Designing a minibinder against a JAB domain-containing protein

The target is a JAB domain-containing protein from Anaerobutyricum.

Target sequence: MEIKVSEVMQREDNSLYLKEIEVINYEKMKILNTPDNVVKLMTDVFEINKKISEEIFVIALTTDSKPLHFFRLNRGTVNTSLFDTRGLMISLLLANASAFVVIHNHPSGGILPSKPDIVMTQKLNKAAELLGLTFADHIIVGKREDHYSFREFYDDLAKVQ

Starting minibinder: MSEQELDGNELRGDPEEKKEFFQGLFSDDVEKKKKAYEKVLKVLKKKLKENPGNKELEEAVERLERAIETGEFDEEDAIYMVKGVEAIKKL

Predicted starting complex, target first:
């Protein structure tokens, strides 16, 4: 698949477009329909598990879980007071996304969500519902491929009940 | 009409039920939030009964019961839910 790292740009007339900053070929998979596939891609291509600070990516997807664009958010933006929900939603709408996944790392290696992670998830869930987007998952990566998936929380609950 | 995910990777549980649960858990709608909390609470209480004295299960159950009874929900409630389920997975 092609991994298109993109950002929203503005023309002189204030019209918006998506600029592909970087395009990387990755042949190990074709769709991102499981947390394991997302984590493997993000660790193989971006080494998100090895970064010394928190990095957040948002992956715009088709209804078939094929990646359209990868949006890299600024480092250190997990603090909800600095998180740009408006800019992210503009990016997803310009990408013509049907769904999206949020993925970030904890440099400490812990994978359980923090309070800021929960607040961000709640905020994005509200925005996605309003705009008709599917918020497919929020994934936290620790060391190696160790991860937590909010989507798998329901599956774990269903499994143990 | 678009096709559903048919690429050989299986999702666990009903996709619509999973989506509804996730949305309810993070909703501002009190009734949707209560429904999601009650689903979690039912599982945690069953497992606590099977494993008396488990601190993480006790804390999660107490917190969720209080939230449901008072209607006062907090972002930190989800942290307790996650810790409770992770404790079950270690059993």
């Amino acid at each position: 698949m092609e991994i298109k790292v993109s950002e929203v740009m503005q023309r002189e007339d204030n019209s918006l477009y998506l600029k592909e900053i970087e395009v990387i070929n990755y042949e190990k998979m074709k769709i991102l329909n499981t947390p394991d596939n997302v984590v493997k891609l993000m660790t193989d291509v971006f080494e998100i598990n090895k970064k010394i600070s928190e990095e957040i990516f948002v992956i715009a997807l088709t209804t078939d879980s094929k990646p359209l664009h990868f949006f890299r958010l600024n480092r250190g933006t997990v603090n909800t007071s600095l998180f740009d929900t408006r800019g992210l939603m503009i990016s997803l709408l310009l990408a013509n996304a049907s769904a999206f996944v949020v993925i970030h790392n904890h440099p400490s290696g812990g994978i359980l969500p923090s309070k800021p992670d929960i607040v961000m998830t709640q905020k994005l869930n509200k925005a996605a519902e309003l705009l008709g987007l599917t918020f497919a998952d929020h994934i936290i990566v620790g060391k190696r491929e160790d991860h937590y998936s909010f989507r798998e929380f329901y599956d774990d609950l269903a499994k143990v009940q | 009409m678009s096709e559903q995910e048919l690429d050989g990777n299986e999702l666990r549980g009903d996709p619509e039920e999973k989506k509804e649960f996730f949305q309810g858990l993070f909703s501002d709608d009190v009734e949707k939030k209560k429904k999601a909390y009650e689903k979690v609470l039912k599982v945690l209480k069953k497992k606590l009964k099977e494993n008396p004295g488990n601190k993480e299960l006790e804390e999660a159950v107490e917190r969720l019961e209080r939230a449901i009874e008072t209607g006062e929900f907090d972002e930190e409630d989800a942290i307790y839910m996650v810790k409770g389920v992770e404790a079950i997975k270690k059993l």

All structures here are computed, as is every judgment that a swap raises, lowers or preserves binding; nothing is measured.

We begin with K to L at position 19, in the binder's first helix. The prediction is an improvement, and this design becomes the parent. The lysine only grazes target T134, whereas leucine packs against both T134 and R151. The gain could come from that packing or from removing a positive charge near the arginine.

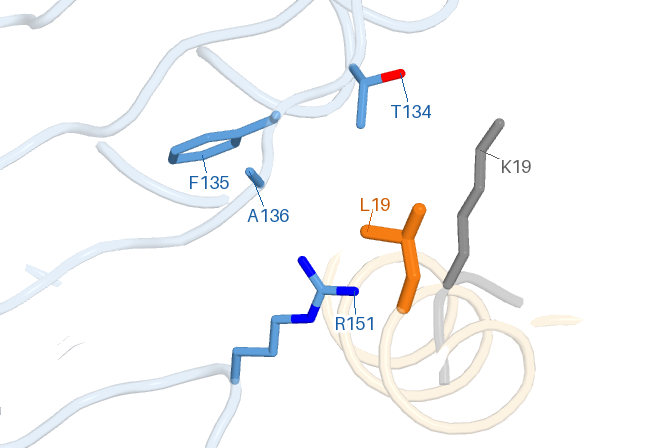
K to L at position 19 beside target T134 and R151, with the old side chain gray, the new one orange and target residues blue. Throughout, dashed lines are the polar contacts of just the one model drawn; some don't hold up in repeat predictions, and the text doesn't count them.

The next design has M to F at position 81 and I to V at position 88, both in helix 4. It is predicted to lower affinity sharply. The two positions still meet target F153 and V160 respectively, but binder L11 loses its hold on target Y154, L157 and A158. A rigid ring or a shorter side chain may disturb the fit, though the contacts don't say which.

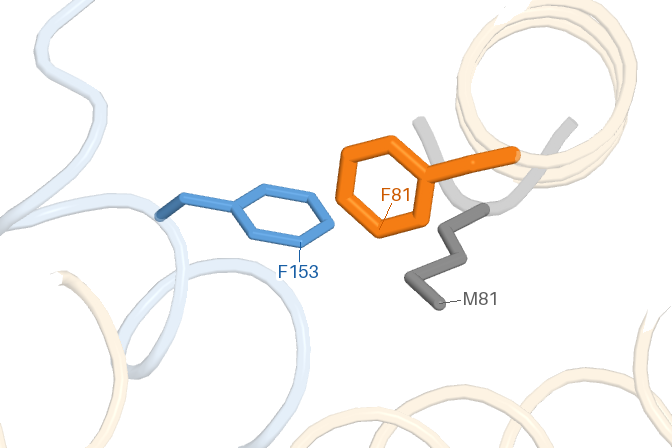
M to F at position 81, with target F153.

L to A at position 25, in helix 1, comes with D to Y at position 28, in the following loop. Relative to the parent, the modelled association weakens. Alanine no longer reaches target F153, and tyrosine lies against target K126 without the salt bridge aspartate made. Either loss could account for the result.

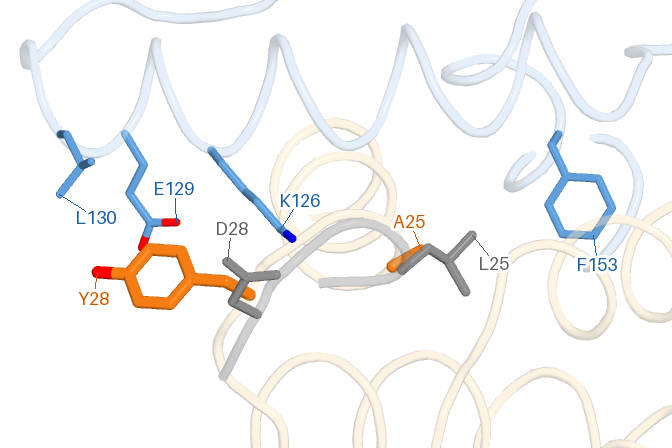
L to A at position 25 and D to Y at position 28, with target F153 and K126.

Now take G to K at position 13, Q to R at position 23 and E to P at position 75. The computed result is an improvement, and all three swaps carry forward. In helix 4, proline keeps the glutamate's contacts with target K115 and V119 and adds I118, a plausible fit for a compact nonpolar ring. Binder R23 keeps the backbone hydrogen bond to target N125, while loop position 13 gives up its bond to target Y154. Proline is the tempting explanation, but it isn't tested alone.

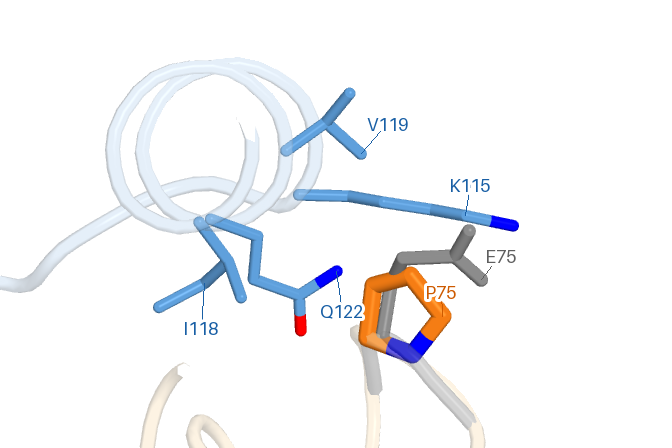
E to P at position 75, with target K115, I118 and V119.

Q to N at position 4 and L to A at position 19 are together expected to preserve affinity, and the parent stays. Position 4 is in a loop with no lasting target contact. Alanine at 19 loses target T134 and only brushes R151, which suggests that the earlier gain owed more to removing lysine than to leucine's bulk.

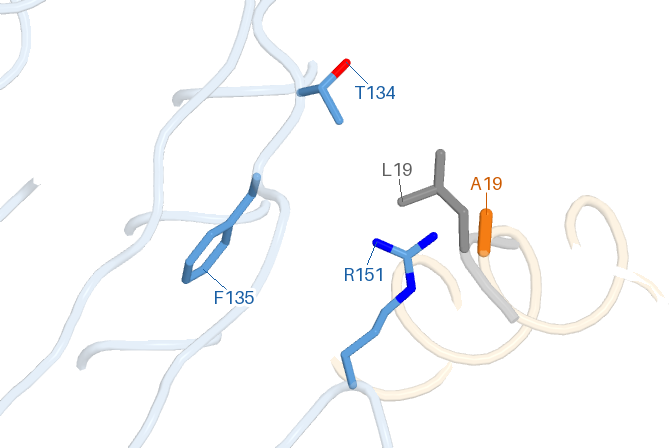
L to A at position 19, with target T134 and R151.

With E to D at position 76, in helix 4, the predicted association is essentially unchanged. Both acids lie against target K115, and aspartate adds a salt bridge to it. Surface ion pairs often barely repay the cost of shedding water, which may be why this one earns nothing. The parent keeps glutamate.

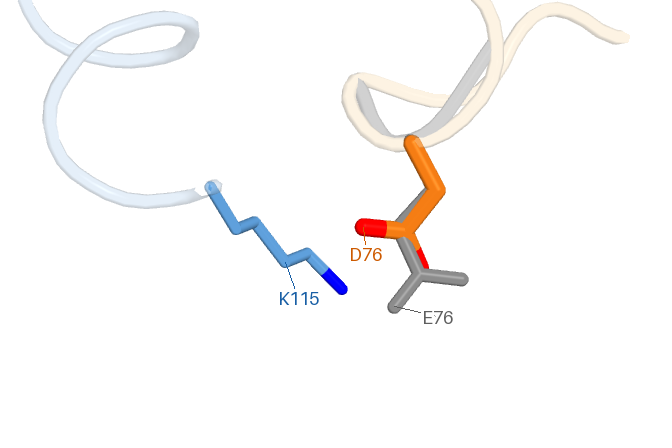
E to D at position 76, with target K115.

M to F at position 1 comes out as a neutral change in the prediction and is not kept. Neither side chain at the binder's N-terminus settles against the target, so the ring has no steady partner.

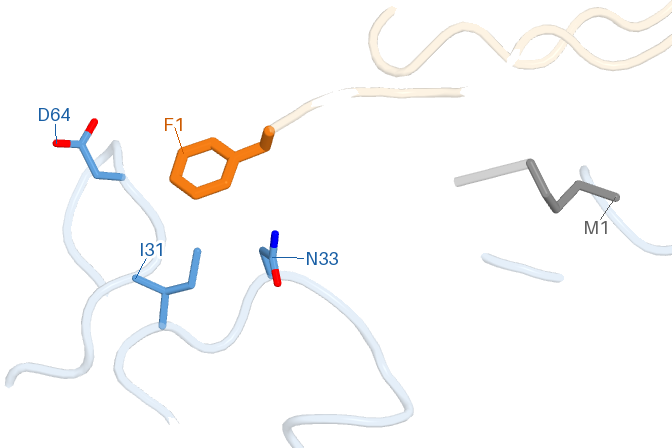
M to F at position 1, with the old binder laid onto the new pose and target I31, N33 and D64 drawn.

F to Y at position 26, V to Q at position 82 and K to I at position 89 make up the next design. Its predicted affinity is far lower. Binder F26 had lain among target I118, T121, Q122, N125 and F150; tyrosine keeps I118 but moves to P113, hydrogen bonding to its backbone. In helix 4, glutamine leaves target P113, Y148 and F153 for G109 and D146, and isoleucine trades the salt bridge with target D156 for packing on Y148. The binder appears to have shifted, perhaps because polar groups enter nonpolar sites, but no one swap can be blamed.

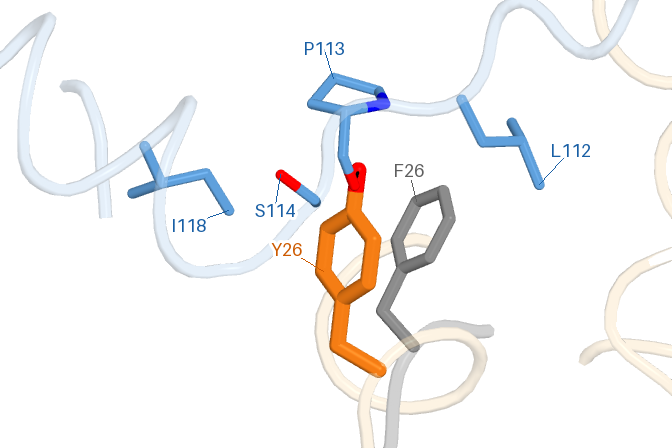
F to Y at position 26, with the old binder laid onto the new pose and target P113 and I118 drawn.

Next come K to R at position 33, in helix 2, and P to K at position 75. The modelled association is weaker than the parent's. Either residue at 33 only skims target Q122. Lysine at 75 loses target I118 and puts a positive charge by target K115, making it the likelier culprit.

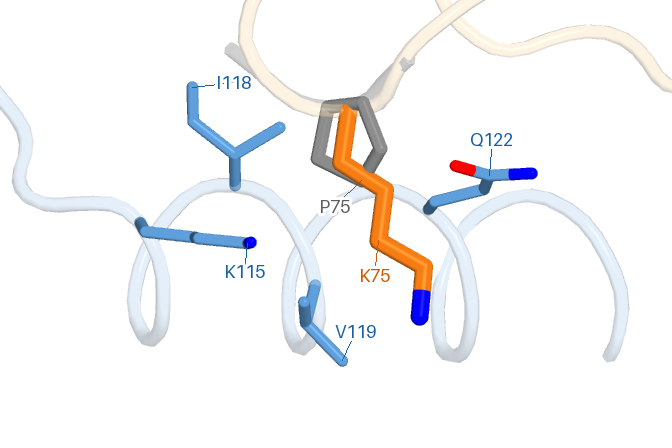
P to K at position 75, with target K115, I118 and V119.

For L to V at position 11, the computed verdict is neutral, and leucine stays. In this comparison neither version of the loop residue holds a steady target contact, so there is little to lose by shortening it.

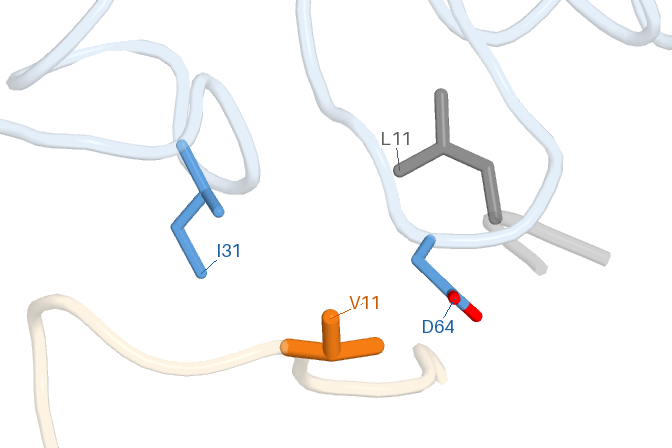
L to V at position 11, with the old binder laid onto the new pose and target I31 and D64 drawn.

V to K at position 40, in helix 2, is predicted to be severely affinity-lowering. Valine sits against target F153 and L157, and with lysine the complex can no longer be placed with confidence. A long, charged side chain is presumably hard to bury in that hydrophobic patch.

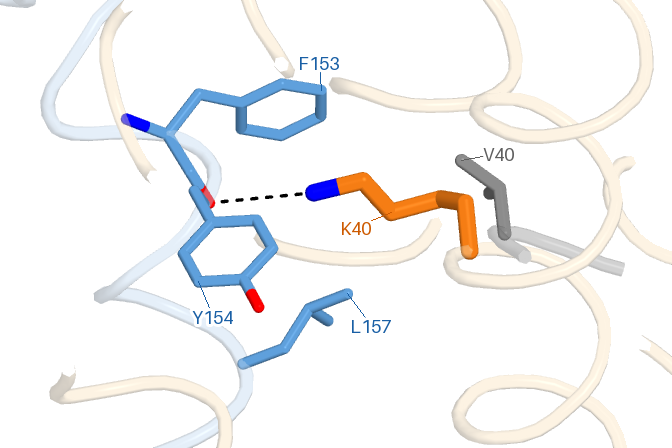
V to K at position 40, with target F153, Y154 and L157.

R to E at position 23 and F to H at position 26, both in helix 1, weaken the predicted association. Both positions keep their backbone hydrogen bonds to target N125. Histidine retains most of the phenylalanine's neighbors but loses target I118. The smaller, more polar ring probably fills the site less well, although the charge reversal at 23 may contribute.

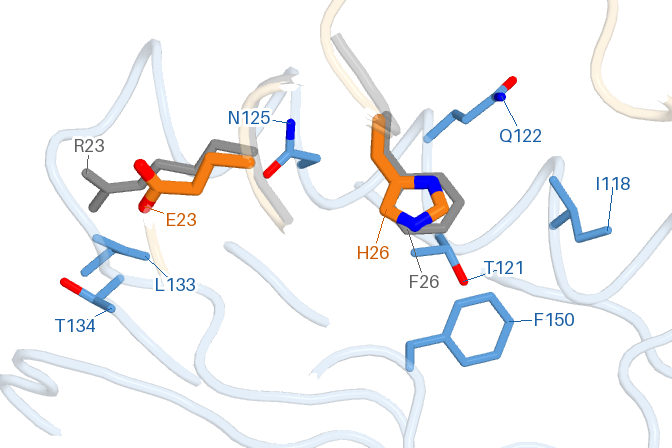
R to E at position 23 and F to H at position 26, with target I118, T121, N125 and F150.

E to K at position 38 is paired with A to M at position 78. The prediction is an improvement, and this design is the new parent. Position 38, in helix 2, makes no stable target contact either way. In helix 4, alanine touched only target I118, while methionine extends to F150 and F153, and binder L25 regains contact with F153 too. A flexible nonpolar chain filling spare room is the natural reading, though the charge change isn't tested separately.

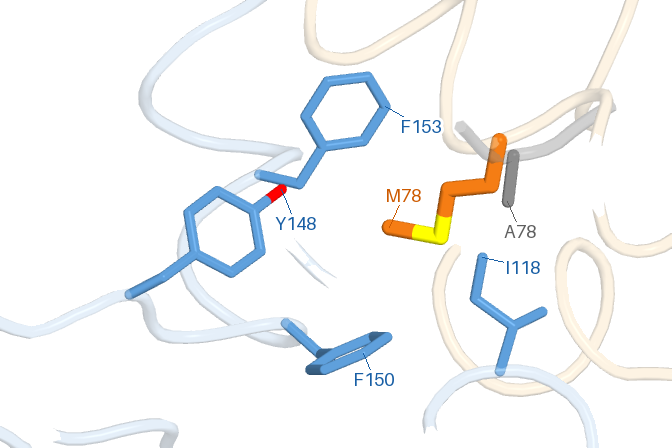
A to M at position 78, with target I118, F150 and F153.

The following design combines K to F at position 33 with V to K at position 40. Computed affinity falls steeply. No reliable pose emerges to compare with the parent, where binder K33 grazes target Q122 and binder V40 rests on target F153 and L157. Lysine at 40 did the same on its own, so we learn little about phenylalanine at 33.

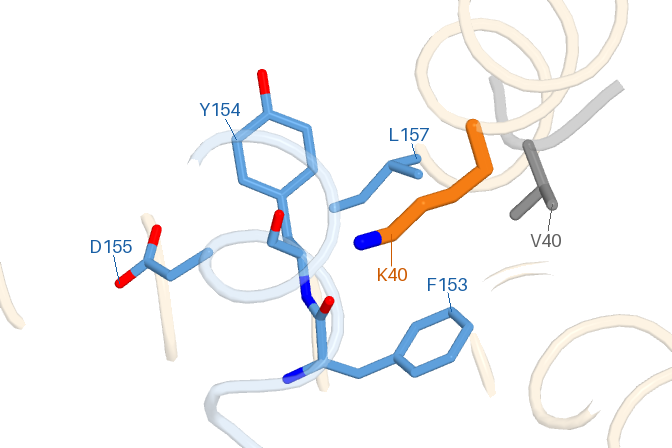
V to K at position 40, with target F153, Y154, D155 and L157.

R to H at position 23 and V to I at position 43 leave the modelled association about where it was, and neither is kept. Histidine retains the backbone bond to target N125 and adds a hydrogen bond to the backbone of target F135. Isoleucine, in helix 2, keeps target L157 and Q161 but loses V160, while binder V40 and V82 slip off target F153. The gains and losses may simply cancel.

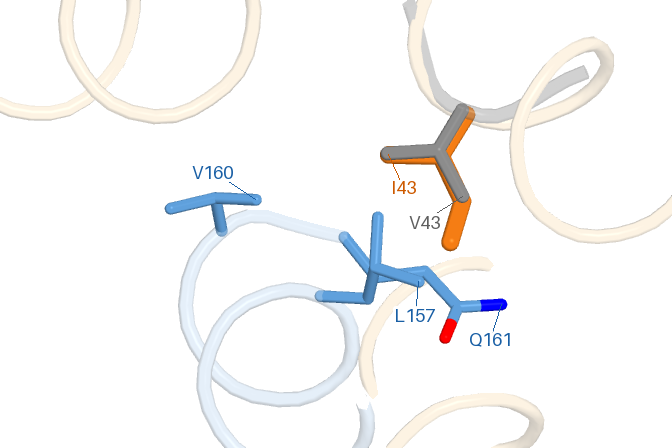
V to I at position 43, with target L157, V160 and Q161.

K to R at position 18, in helix 1, together with I to K at position 79, in helix 4, is a predicted setback. Arginine preserves the salt bridge to target D155 but brings its charge close to target R151, from which binder L19 and F22 pull away. Lysine at 79 only brushes target I118, where isoleucine had packed. Both repulsion and lost hydrophobic contact are plausible causes.

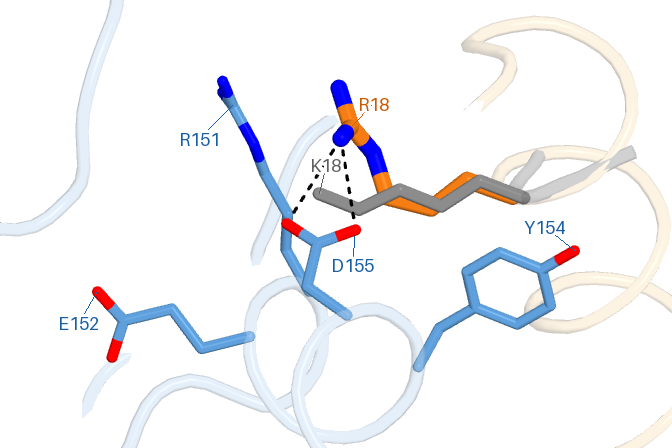
K to R at position 18, with target R151, Y154 and D155.

K to V at position 18 and F to W at position 22 give much lower predicted affinity. Valine keeps target Y154 but loses R151 and the D155 salt bridge. Tryptophan, one helical turn along, still lies on target T121, F135 and F150 and hydrogen bonds to the F135 backbone, yet it too loses R151. The missing ion pair, the bulkier ring or both may be responsible.

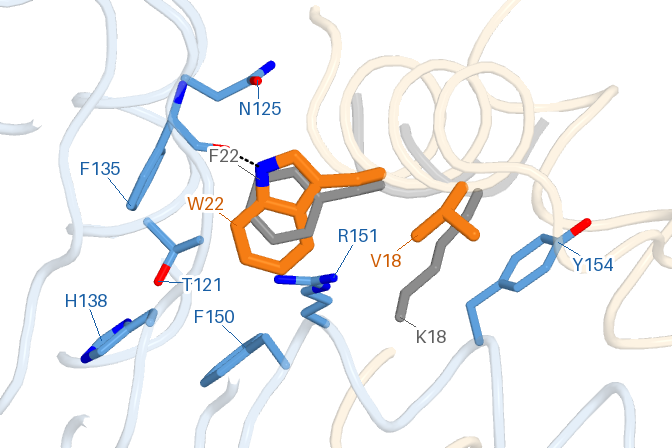
K to V at position 18 and F to W at position 22, with target T121, F135, F150, R151 and Y154.

L to E at position 25 weakens the computed association relative to the parent. Leucine packs against target F153, whereas glutamate makes only glancing contact with F150 and F153, and the salt bridge between binder K32 and target E129 disappears. Alanine here also lost F153, so the site seems to prefer a sizeable nonpolar side chain.

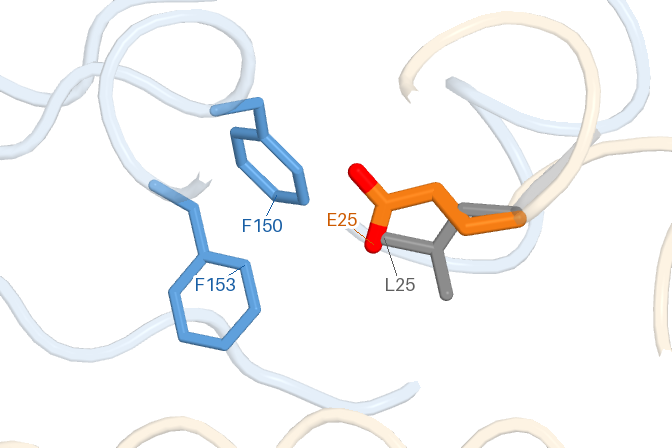
L to E at position 25, with target F150 and F153.

The best design overall is therefore the parent that acquired K38 and M78, and it also carries K13, L19, R23 and P75. It is predicted to bind far better than the start, with a confidently modelled interface.

Final minibinder: MSEQELDGNELRKDPEEKLEFFRGLFSDDVEKKKKAYKKVLKVLKKKLKENPGNKELEEAVERLERAIETGEFDPEDMIYMVKGVEAIKKL

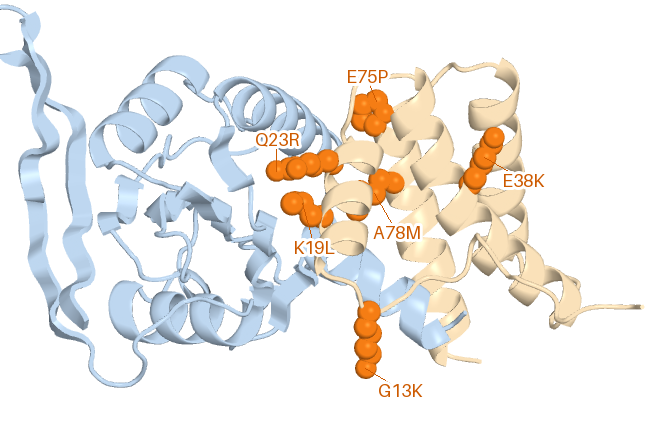
The whole final complex, with the target pale blue, the binder pale orange and side chains that differ from the start as orange spheres.

What the predictions favor against this target is a close nonpolar fit over its I118, F150, F153 and L157. The binder supplies it with aromatic F21, F22 and F26 and aliphatic L25 in helix 1, small V40 and V43 in helix 2, and M78, I79, M81 and V82 in helix 4. Compact P75 suits the edge by target I118 and V119, and position 19 takes leucine or alanine. Around this core, the favored design keeps salt bridges from binder K18, D28, K32 and K89 to target D155, K126, E129 and D156 respectively, though none is tested in isolation. Position 23 bonds through its backbone and appears more permissive.

The clearest thing to avoid is charge in the hydrophobic core, as with lysine at 40 or glutamate at 25. Evidence from combined swaps also argues against polar replacements at 26, 79 and 82, lysine at 75, and bulkier rings at 22 and 81. An added surface salt bridge or hydrogen bond brings no reliable predicted gain, and the models favor filling nonpolar space while leaving the existing packing intact.